# An antibody Fv against a gamma-butyrobetaine hydroxylase-like domain

The binder covers a surface built from strands, loops and neighboring helices, where exposed isoleucine, proline and tyrosine side chains lie among arginines and acidic residues. It belongs to a gamma-butyrobetaine hydroxylase-like N-terminal domain-containing protein from Hyphomicrobiales.

Target sequence: MTPLQLKLKPERRTLAITWEGGDISLLPASELRRRSRAAQAVRASLDGRETDFDDVMVTGIEPIGSYAVRLVFSDGHDRGIYPWQYLREIADSLA

Starting Fv: VH: QVQLQQSGPRLVRPSQTLSLTCAISGDSISSSSSVWSWIRQSPSRGLEWLGRTSYKSRWNKDYAVSVKSRITVNPDTSRNQFTLQLNSVTPEDTALYYCARGDDRSPTSEFYFAYWGQGTLVTVSS VL: QSALTQPASVSGSPGQSITISCTGTSSVVGYLDLLSWYQQHPDKAPKVLLYEVSKRPSGVSSRFSGSKSGNTASLTISGLQAEDQADYHCSSLLDYYTLVFGGGTKLTVL

A model of the two together, with the target as the first chain:
């Protein structure tokens, strides 16, 4: 469950997660942005239509205790909090 | 010792603005690790977190969705205090209001409330 | 309905152990590692008992302990005393960087 390492690829468009047991997940910034729970609340009020996030980069990673990260995106979105379990769920859905 | 002392009116008329102040002693409001919150309590809704302000490179603010359109929480660094403004109040805003602060010794201090003010009962009535 | 659900009341006798539950909806489940517990006596402000599920601040009795399993956190009070009669509240982070409280539990010591 707990990641051993979180690392941004140099282009800042992919978050690489190394899990216990050695598994590696590659999460696109666009998918992380699309699945931000804060962004999902805003999108629901906008008639459920998804905005295109293809050019979004991750510009910051801030730890929340030992349980989650807050991600900052190049489009100014900075309110998304991603617990380890949720990152795992996102990764599994992309496999 | 960090202490929080509340002040403000106890009766507010409907449609007016509720304004409360929380004065801080034993710490600076601009401490980079400190988060300053307002919480209220009523019989019908229990404890309800309203919002907060915090300093991290700049002043940040976060508000509960239920009040976001009406609330402002402001720091006042010159007086070492912070304020709550809640606009367009109704009788449903009648509650016991608390200011609160996290613990300065925890990396997760922004997510719990170690210090509380004494509480201010505010009645919204004609 | 709050995103954190607590029983309205629990009771116990002096010397017993009791447990108060706090169950999260899907929107808070991933944040339950940040869950905190508060004790509130009548006419008093809440006092933090536990943070991060099970950590006790200095000055809080070791009779108060916490655990989490799945989407439910639990506060356990061992060696129940008359002074433990109070309201107990849980709190955690929501998805959008805000906090929520449970509805509270009234503990009666018989």
């Amino acid at each position: 469950m707990t990641p051993l390492q979180l690392k941004l690829k140099p282009e800042r468009r992919t978050l690489a997660i190394t899990w216990e047991g050695g598994d590696i997940s590659l999460l696109p910034a666009s998918e992380l942005r699309r699945r931000s729970r804060a962004a999902q609340a805003v999108r629901a009020s906008l008639d459920g239509r998804e905005t295109d996030f293809d050019d979004v980069m991750v510009t910051g990673i801030e730890p929340i205790g030992s349980y989650a990260v807050r991600l900052v995106f190049s489009d100014g979105h900075d309110r998304g909090i991603y617990p380890w379990q949720y990152l795992r769920e996102i990764a599994d859905s992309l496999a | 010792q960090v202490q929080l002392q509340q002040s403000g009116p106890r009766l507010v008329r409907p449609s007016q603005t509720l304004s409360l102040t929380c004065a801080i002693s034993g710490d600076s409001i601009s401490s980079s690790s400190s988060v300053w919150s307002w919480i209220r309590q009523s019989p019908s809704r229990g404890l309800e977190w309203l919002g907060r302000t915090s300093y991290k490179s700049r002043w940040n603010k976060d508000y509960a969705v239920s009040v976001k359109s009406r609330i402002t929480v402001n720091p006042d660094t010159s007086r070492n205090q912070f304020t709550l403004q809640l606009n367009s109040v109704t009788p449903e805003d009648t509650a016991l209001y608390y200011c609160a602060r996290g613990d300065d010794r925890s990396p997760t201090s922004e997510f719990y409330f170690a210090y509380w003010g004494q509480g201010t009962l505010v009645t919204v009535s004609s | 309905q709050s995103a954190l659900t607590q029983p309205a009341s629990v009771s116990g006798s002096p010397g017993q152990s009791i447990t108060i539950s706090c169950t999260g909806t899907s929107s808070v489940v991933g944040y339950l590692d940040l869950l905190s517990w508060y004790q509130q006596h009548p006419d008093k402000a809440p006092k933090v008992l536990l943070y991060e599920v099970s950590k006790r601040p200095s000055g809080v009795s070791s009779r108060f302990s916490g655990s989490k399993s799945g989407n439910t956190a639990s506060l356990t009070i061992s060696g129940l005393q008359a002074e433990d009669q109070a309201d107990y509240h849980c709190s955690s982070l929501l998805d959008y960087y805000t906090l929520v409280f449970g509805g509270g539990t009234k503990l009666t010591v018989l």

Binder residues carry H: for the heavy chain or L: for the light, with each chain numbered sequentially. Target residues have no prefix. All structures and binding outcomes here are computed rather than measured.

## Round 1: H:P107S and L:L34F

With H:P107S and L:L34F, the Fv is predicted to bind worse than the start. H:P107 in CDR-H3 has no stable target contact, while L:L34 in CDR-L1 rests against I64 and Y67. The variant cannot be placed reliably. A phenyl ring may crowd that patch, but this round cannot separate the changes.

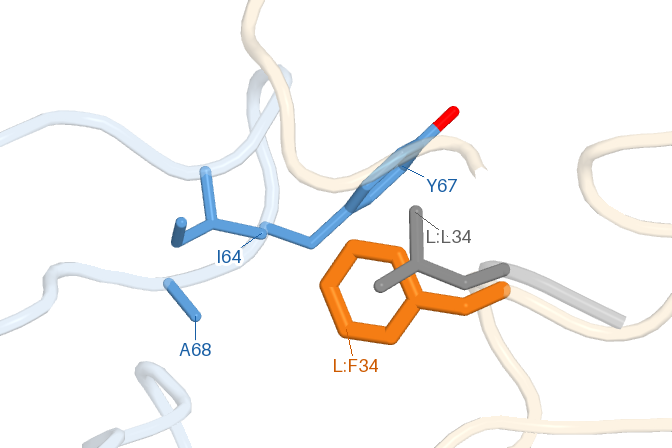
L:L34F overlaid on the earlier pose, with the old side chain gray, the new one orange, and target residues I64, Y67 and A68 blue. Throughout, dashed lines are the polar contacts of just the one model drawn; the description keeps to bonds found in a majority of the models.

## Round 2: H:P107S

Alone, H:P107S is predicted to stabilize the complex, and it enters the working design. Serine just reaches G65, where proline made no lasting contact. It may help by relaxing the loop backbone and offering a small polar group. This also implicates L:L34F in the previous loss.

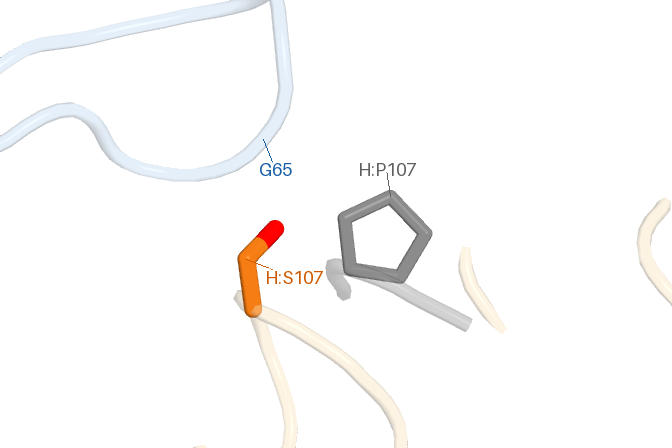
H:P107S beside target G65.

## Round 3: L:L34Y and L:Y97F

Pairing L:L34Y with L:Y97F is predicted to destabilize the complex severely. In the working design, L:L34 contacts I64 and Y67, and L:Y97 in CDR-L3 lies against R79 and I81. No dependable pose emerges afterward. An aromatic ring at L:34 again looks too bulky, although losing the L:Y97 hydroxyl could contribute.

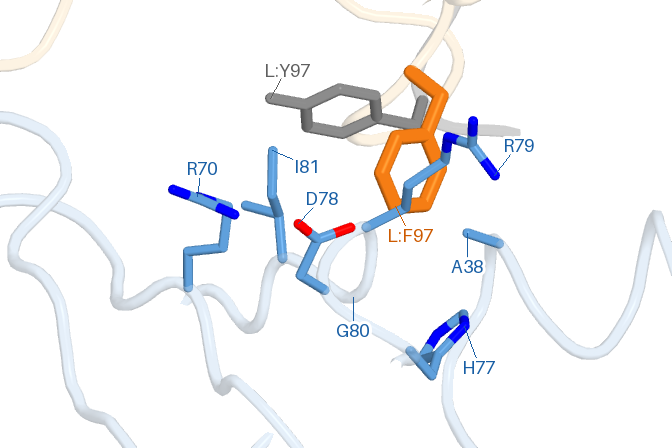
L:Y97F superimposed on the earlier pose, near target A38, R70, R79 and I81.

## Round 4: H:K56Y and L:D95W

The variant carrying H:K56Y and L:D95W is predicted to bind worse. H:K56 in CDR-H2 forms a salt bridge with E62, as L:D95 in CDR-L3 does with R37. The new contacts are uncertain, but neutral aromatics cannot preserve either charge pair, which plausibly explains the loss.

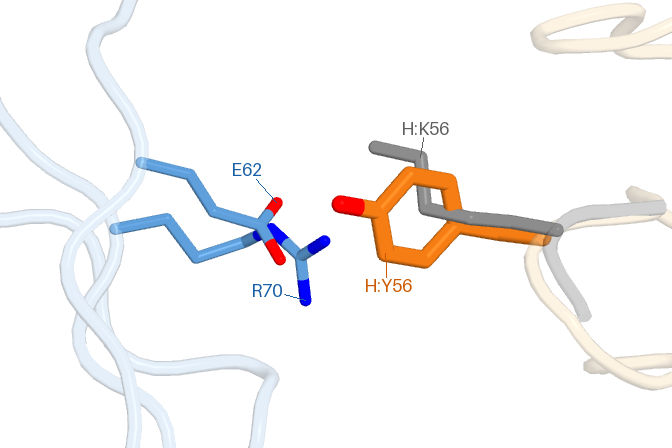
H:K56Y laid onto the earlier pose, with target E62 and R70.

## Round 5: L:L93I

L:L93I, in CDR-L3, leaves predicted binding about the same and is not kept. Leucine sits against I81, whereas isoleucine only grazes it, and the pose shifts. Among other rearrangements, R79 trades its salt bridge with framework residue H:D62 for one with L:D95, and L:Y96 meets R70. The gains and losses appear to cancel.

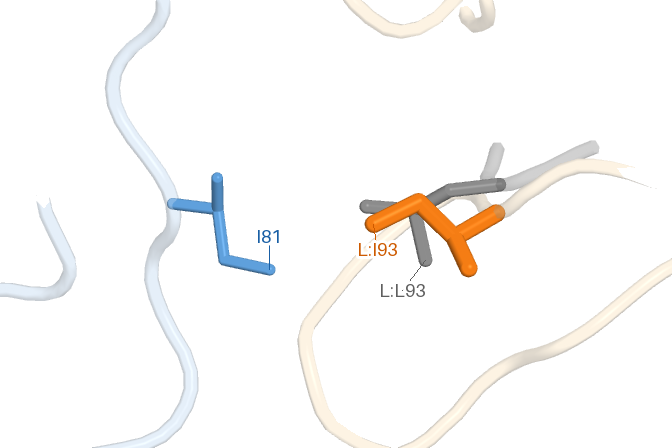
L:L93I next to target I81.

## Round 6: L:E52V and L:Y97V

Together, L:E52V and L:Y97V are predicted to destabilize the complex greatly. L:E52 in CDR-L2 leans on Y67 and hydrogen-bonds to it, while L:Y97 covers R79 and I81. The variant has no trustworthy placement. Valine lacks a polar group and is probably too short to replace either side chain.

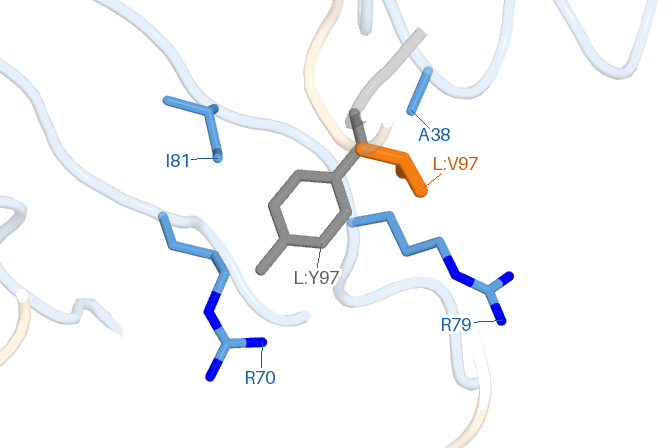
L:Y97V on the earlier pose, among target A38, R70, R79 and I81.

## Round 7: H:T108W and L:D95W

With H:T108W and L:D95W, the Fv is predicted to bind far worse. H:T108 in CDR-H3 contacts I64, and L:D95 pairs with R37. Where the tryptophans would sit is unresolved. Lost charge pairing and added bulk are both plausible causes, but neither change is tested alone.

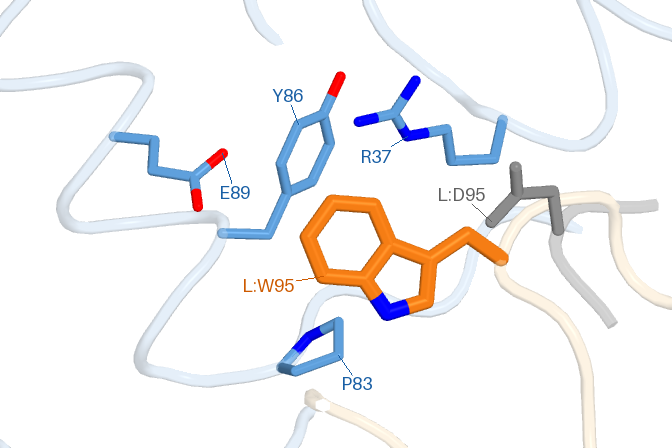
L:D95W with target R37, P83, Y86 and E89.

## Round 8: L:E52L

The single change L:E52L is predicted to destabilize the complex. Leucine is close to glutamate in size but cannot reproduce its side-chain hydrogen bond to Y67. Although the new pose is uncertain, the result suggests that this position needs a polar partner for the tyrosine.

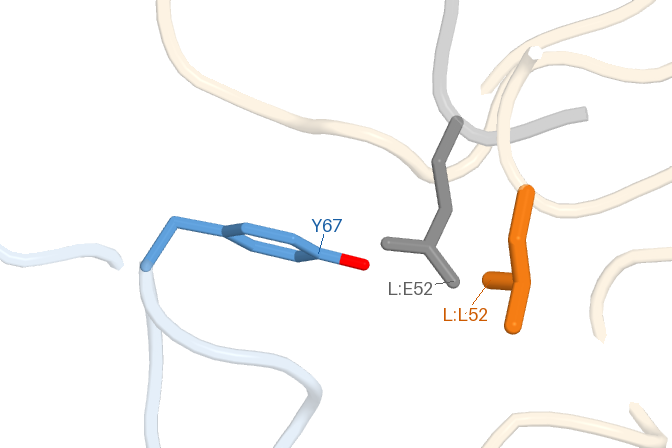
L:E52L beside target Y67.

## Round 9: L:G30E and L:Y96G

Combining L:G30E with L:Y96G gives an Fv predicted to bind far better, and both join the working design. In CDR-L1, L:G30 only brushes R37 and P83. Glutamate forms a salt bridge with R37 and lies along P83 and Q85, despite the nearby negative charge of E89. In CDR-L3, L:Y96G gives up contact with A41 and lightly meets R79 and I81.

Neighbors adjust too: L:Y31 gains a hydrogen bond to R37, while it and L:L93 ease away from I81. The new salt bridge is an attractive explanation, but removing the tyrosine's bulk may also matter.

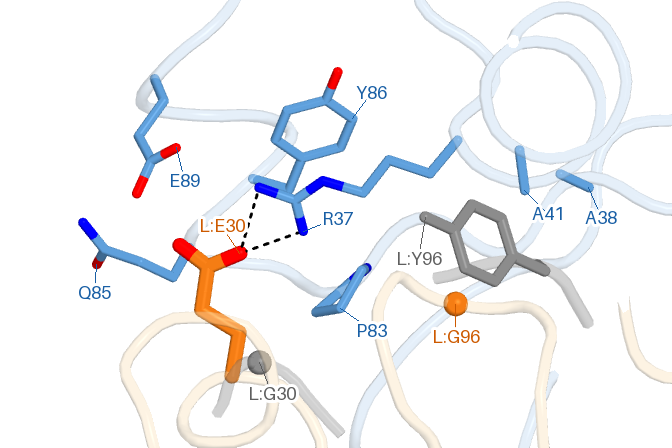
L:G30E and L:Y96G, with target residues including R37, A41, P83, Q85 and E89.

## Round 10: H:S107P and L:Y97R

H:S107P and L:Y97R are predicted to destabilize the complex sharply. H:S107 now hydrogen-bonds to the G65 backbone, and proline loses that bond. L:Y97 here touches A38, A41 and V42, of which arginine retains only A38. Round 2 suggests that proline costs something, and added positive charge may also suit this arginine-rich surface poorly.

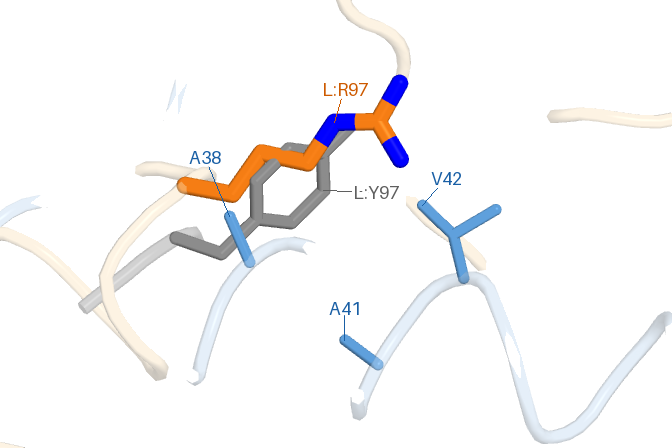
L:Y97R near target A38, A41 and V42.

## Round 11: L:Y31F

With L:Y31F in CDR-L1, the binder is predicted to bind worse. Tyrosine hydrogen-bonds to R37 and rests on P83. Phenylalanine contacts R37, I81 and P83, but the hydrogen bond disappears and L:E30 loses its packing against Q85. The extra nonpolar contact apparently does not make up for the hydroxyl.

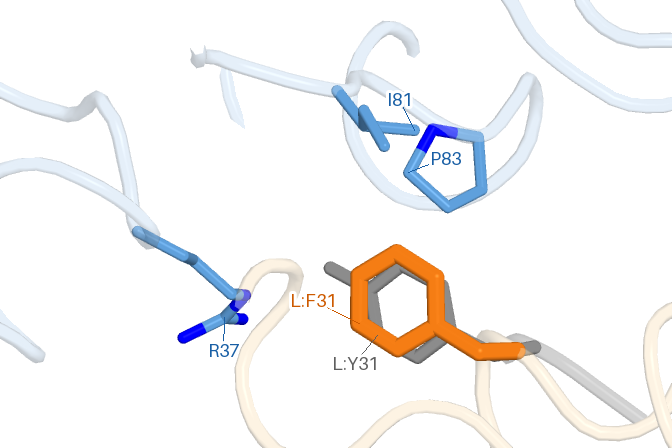
L:Y31F among target R37, I81 and P83.

## Round 12: H:S107K and H:T108S

The H:S107K and H:T108S variant is predicted to bind much worse. Neither new residue holds a target contact, so both the G65 hydrogen bond and threonine's contact with I64 vanish. Lysine may be too long for this close approach to the backbone, and serine lacks the methyl group that probably suits I64.

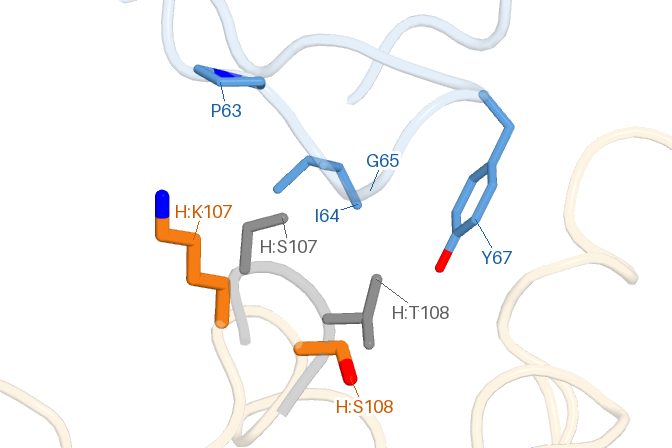
H:S107K and H:T108S with target P63, I64, G65 and Y67.

## Round 13: H:S107L and H:E110R

Introducing H:S107L with H:E110R is predicted to destabilize the complex substantially. In the working design, H:S107 bonds to G65, and H:E110, also in CDR-H3, forms a salt bridge with R70. The variant's arrangement is unclear. Leucine has no hydroxyl and arginine could repel R70, so either may be responsible.

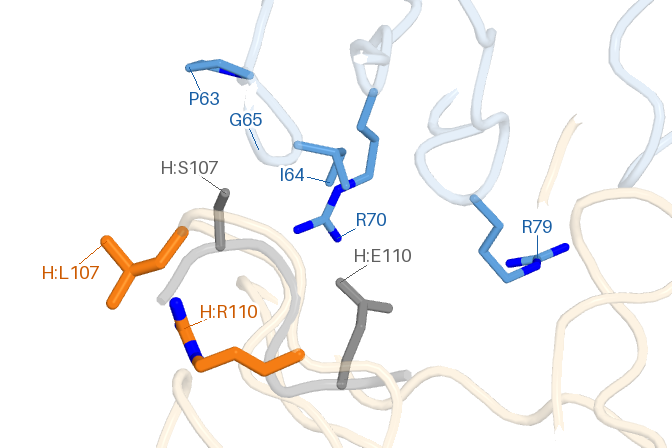
H:S107L and H:E110R near target I64, G65, R70 and R79.

## Round 14: H:D103G and L:L94A

H:D103G in CDR-H3 and L:L94A in CDR-L3 are together predicted to stabilize the complex, and both are kept. Neither position steadily touches the target before or after, so their own contacts do not explain the gain. L:E30 newly reaches Y86, perhaps through an indirect adjustment of the loops.

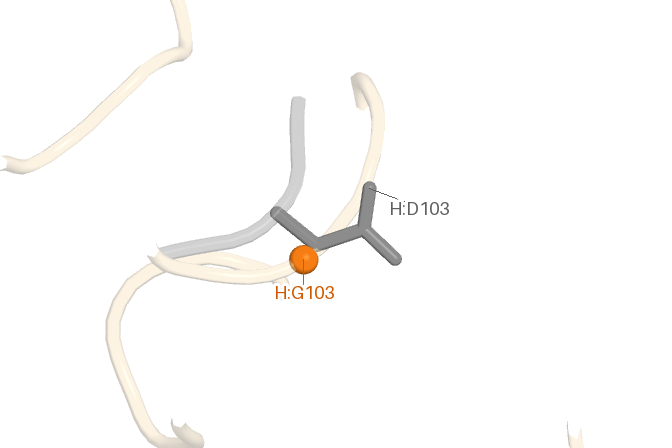
H:D103G, with no target residue close enough to draw.

## Round 15: L:E52Y and L:D95Y

With L:E52Y and L:D95Y, the Fv is predicted to bind far worse. L:Y52 touches G65 instead of bonding to Y67, and L:Y95 replaces the R37 salt bridge with a hydrogen bond. Elsewhere, H:S107 loses its bond to G65, H:T108 leaves I64, and L:E30 leaves P83. The larger rings seem to disturb both chains' contacts.

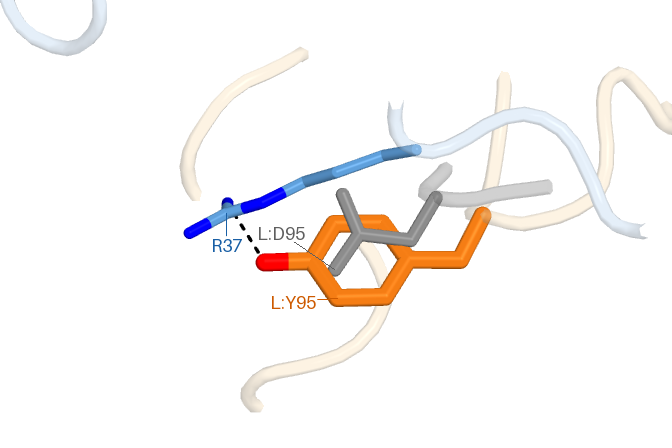
L:D95Y beside target R37.

## The final design and what the target wants

The best design is that of round 14, carrying H:D103G, H:P107S, L:G30E, L:L94A and L:Y96G. It is predicted to bind far better than the start, with a confidently modelled interface.

Final Fv: VH: QVQLQQSGPRLVRPSQTLSLTCAISGDSISSSSSVWSWIRQSPSRGLEWLGRTSYKSRWNKDYAVSVKSRITVNPDTSRNQFTLQLNSVTPEDTALYYCARGGDRSSTSEFYFAYWGQGTLVTVSS VL: QSALTQPASVSGSPGQSITISCTGTSSVVEYLDLLSWYQQHPDKAPKVLLYEVSKRPSGVSSRFSGSKSGNTASLTISGLQAEDQADYHCSSLADGYTLVFGGGTKLTVL

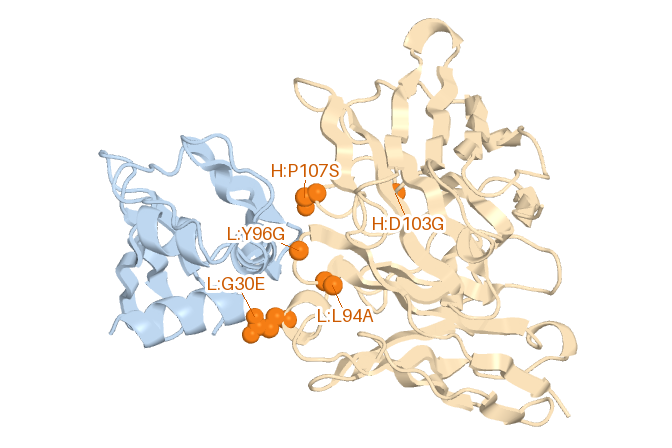
The whole final complex, with the target pale blue, the binder pale orange, and side chains that differ from the start as orange spheres.

The predictions favor closely fitted nonpolar contacts surrounded by complementary charges. H:T108, H:F111 and L:L34 cover I64, while L:Y31, L:L93 and L:Y97 cover I81. Acidic side chains meet the target's arginines, with L:E30 and L:D95 at R37, H:E110 at R70 and H:D62 at R79. The basic H:K56 pairs with E62.

The clearest predicted preferences come from single changes: serine at H:107 beside the G65 backbone, glutamate at L:52 for Y67, and tyrosine over phenylalanine at L:31, although its R37 hydrogen bond is absent from the final model. L:34 favors leucine over an aromatic ring, and L:93 accepts leucine or isoleucine.

Evidence elsewhere comes from paired changes and is less specific. It favors small residues at H:103, L:94 and L:96, and keeping tyrosine at L:97. It argues against bulky residues at H:107 and H:108, aromatics in place of salt-bridging side chains, and positive charge facing the target's arginines.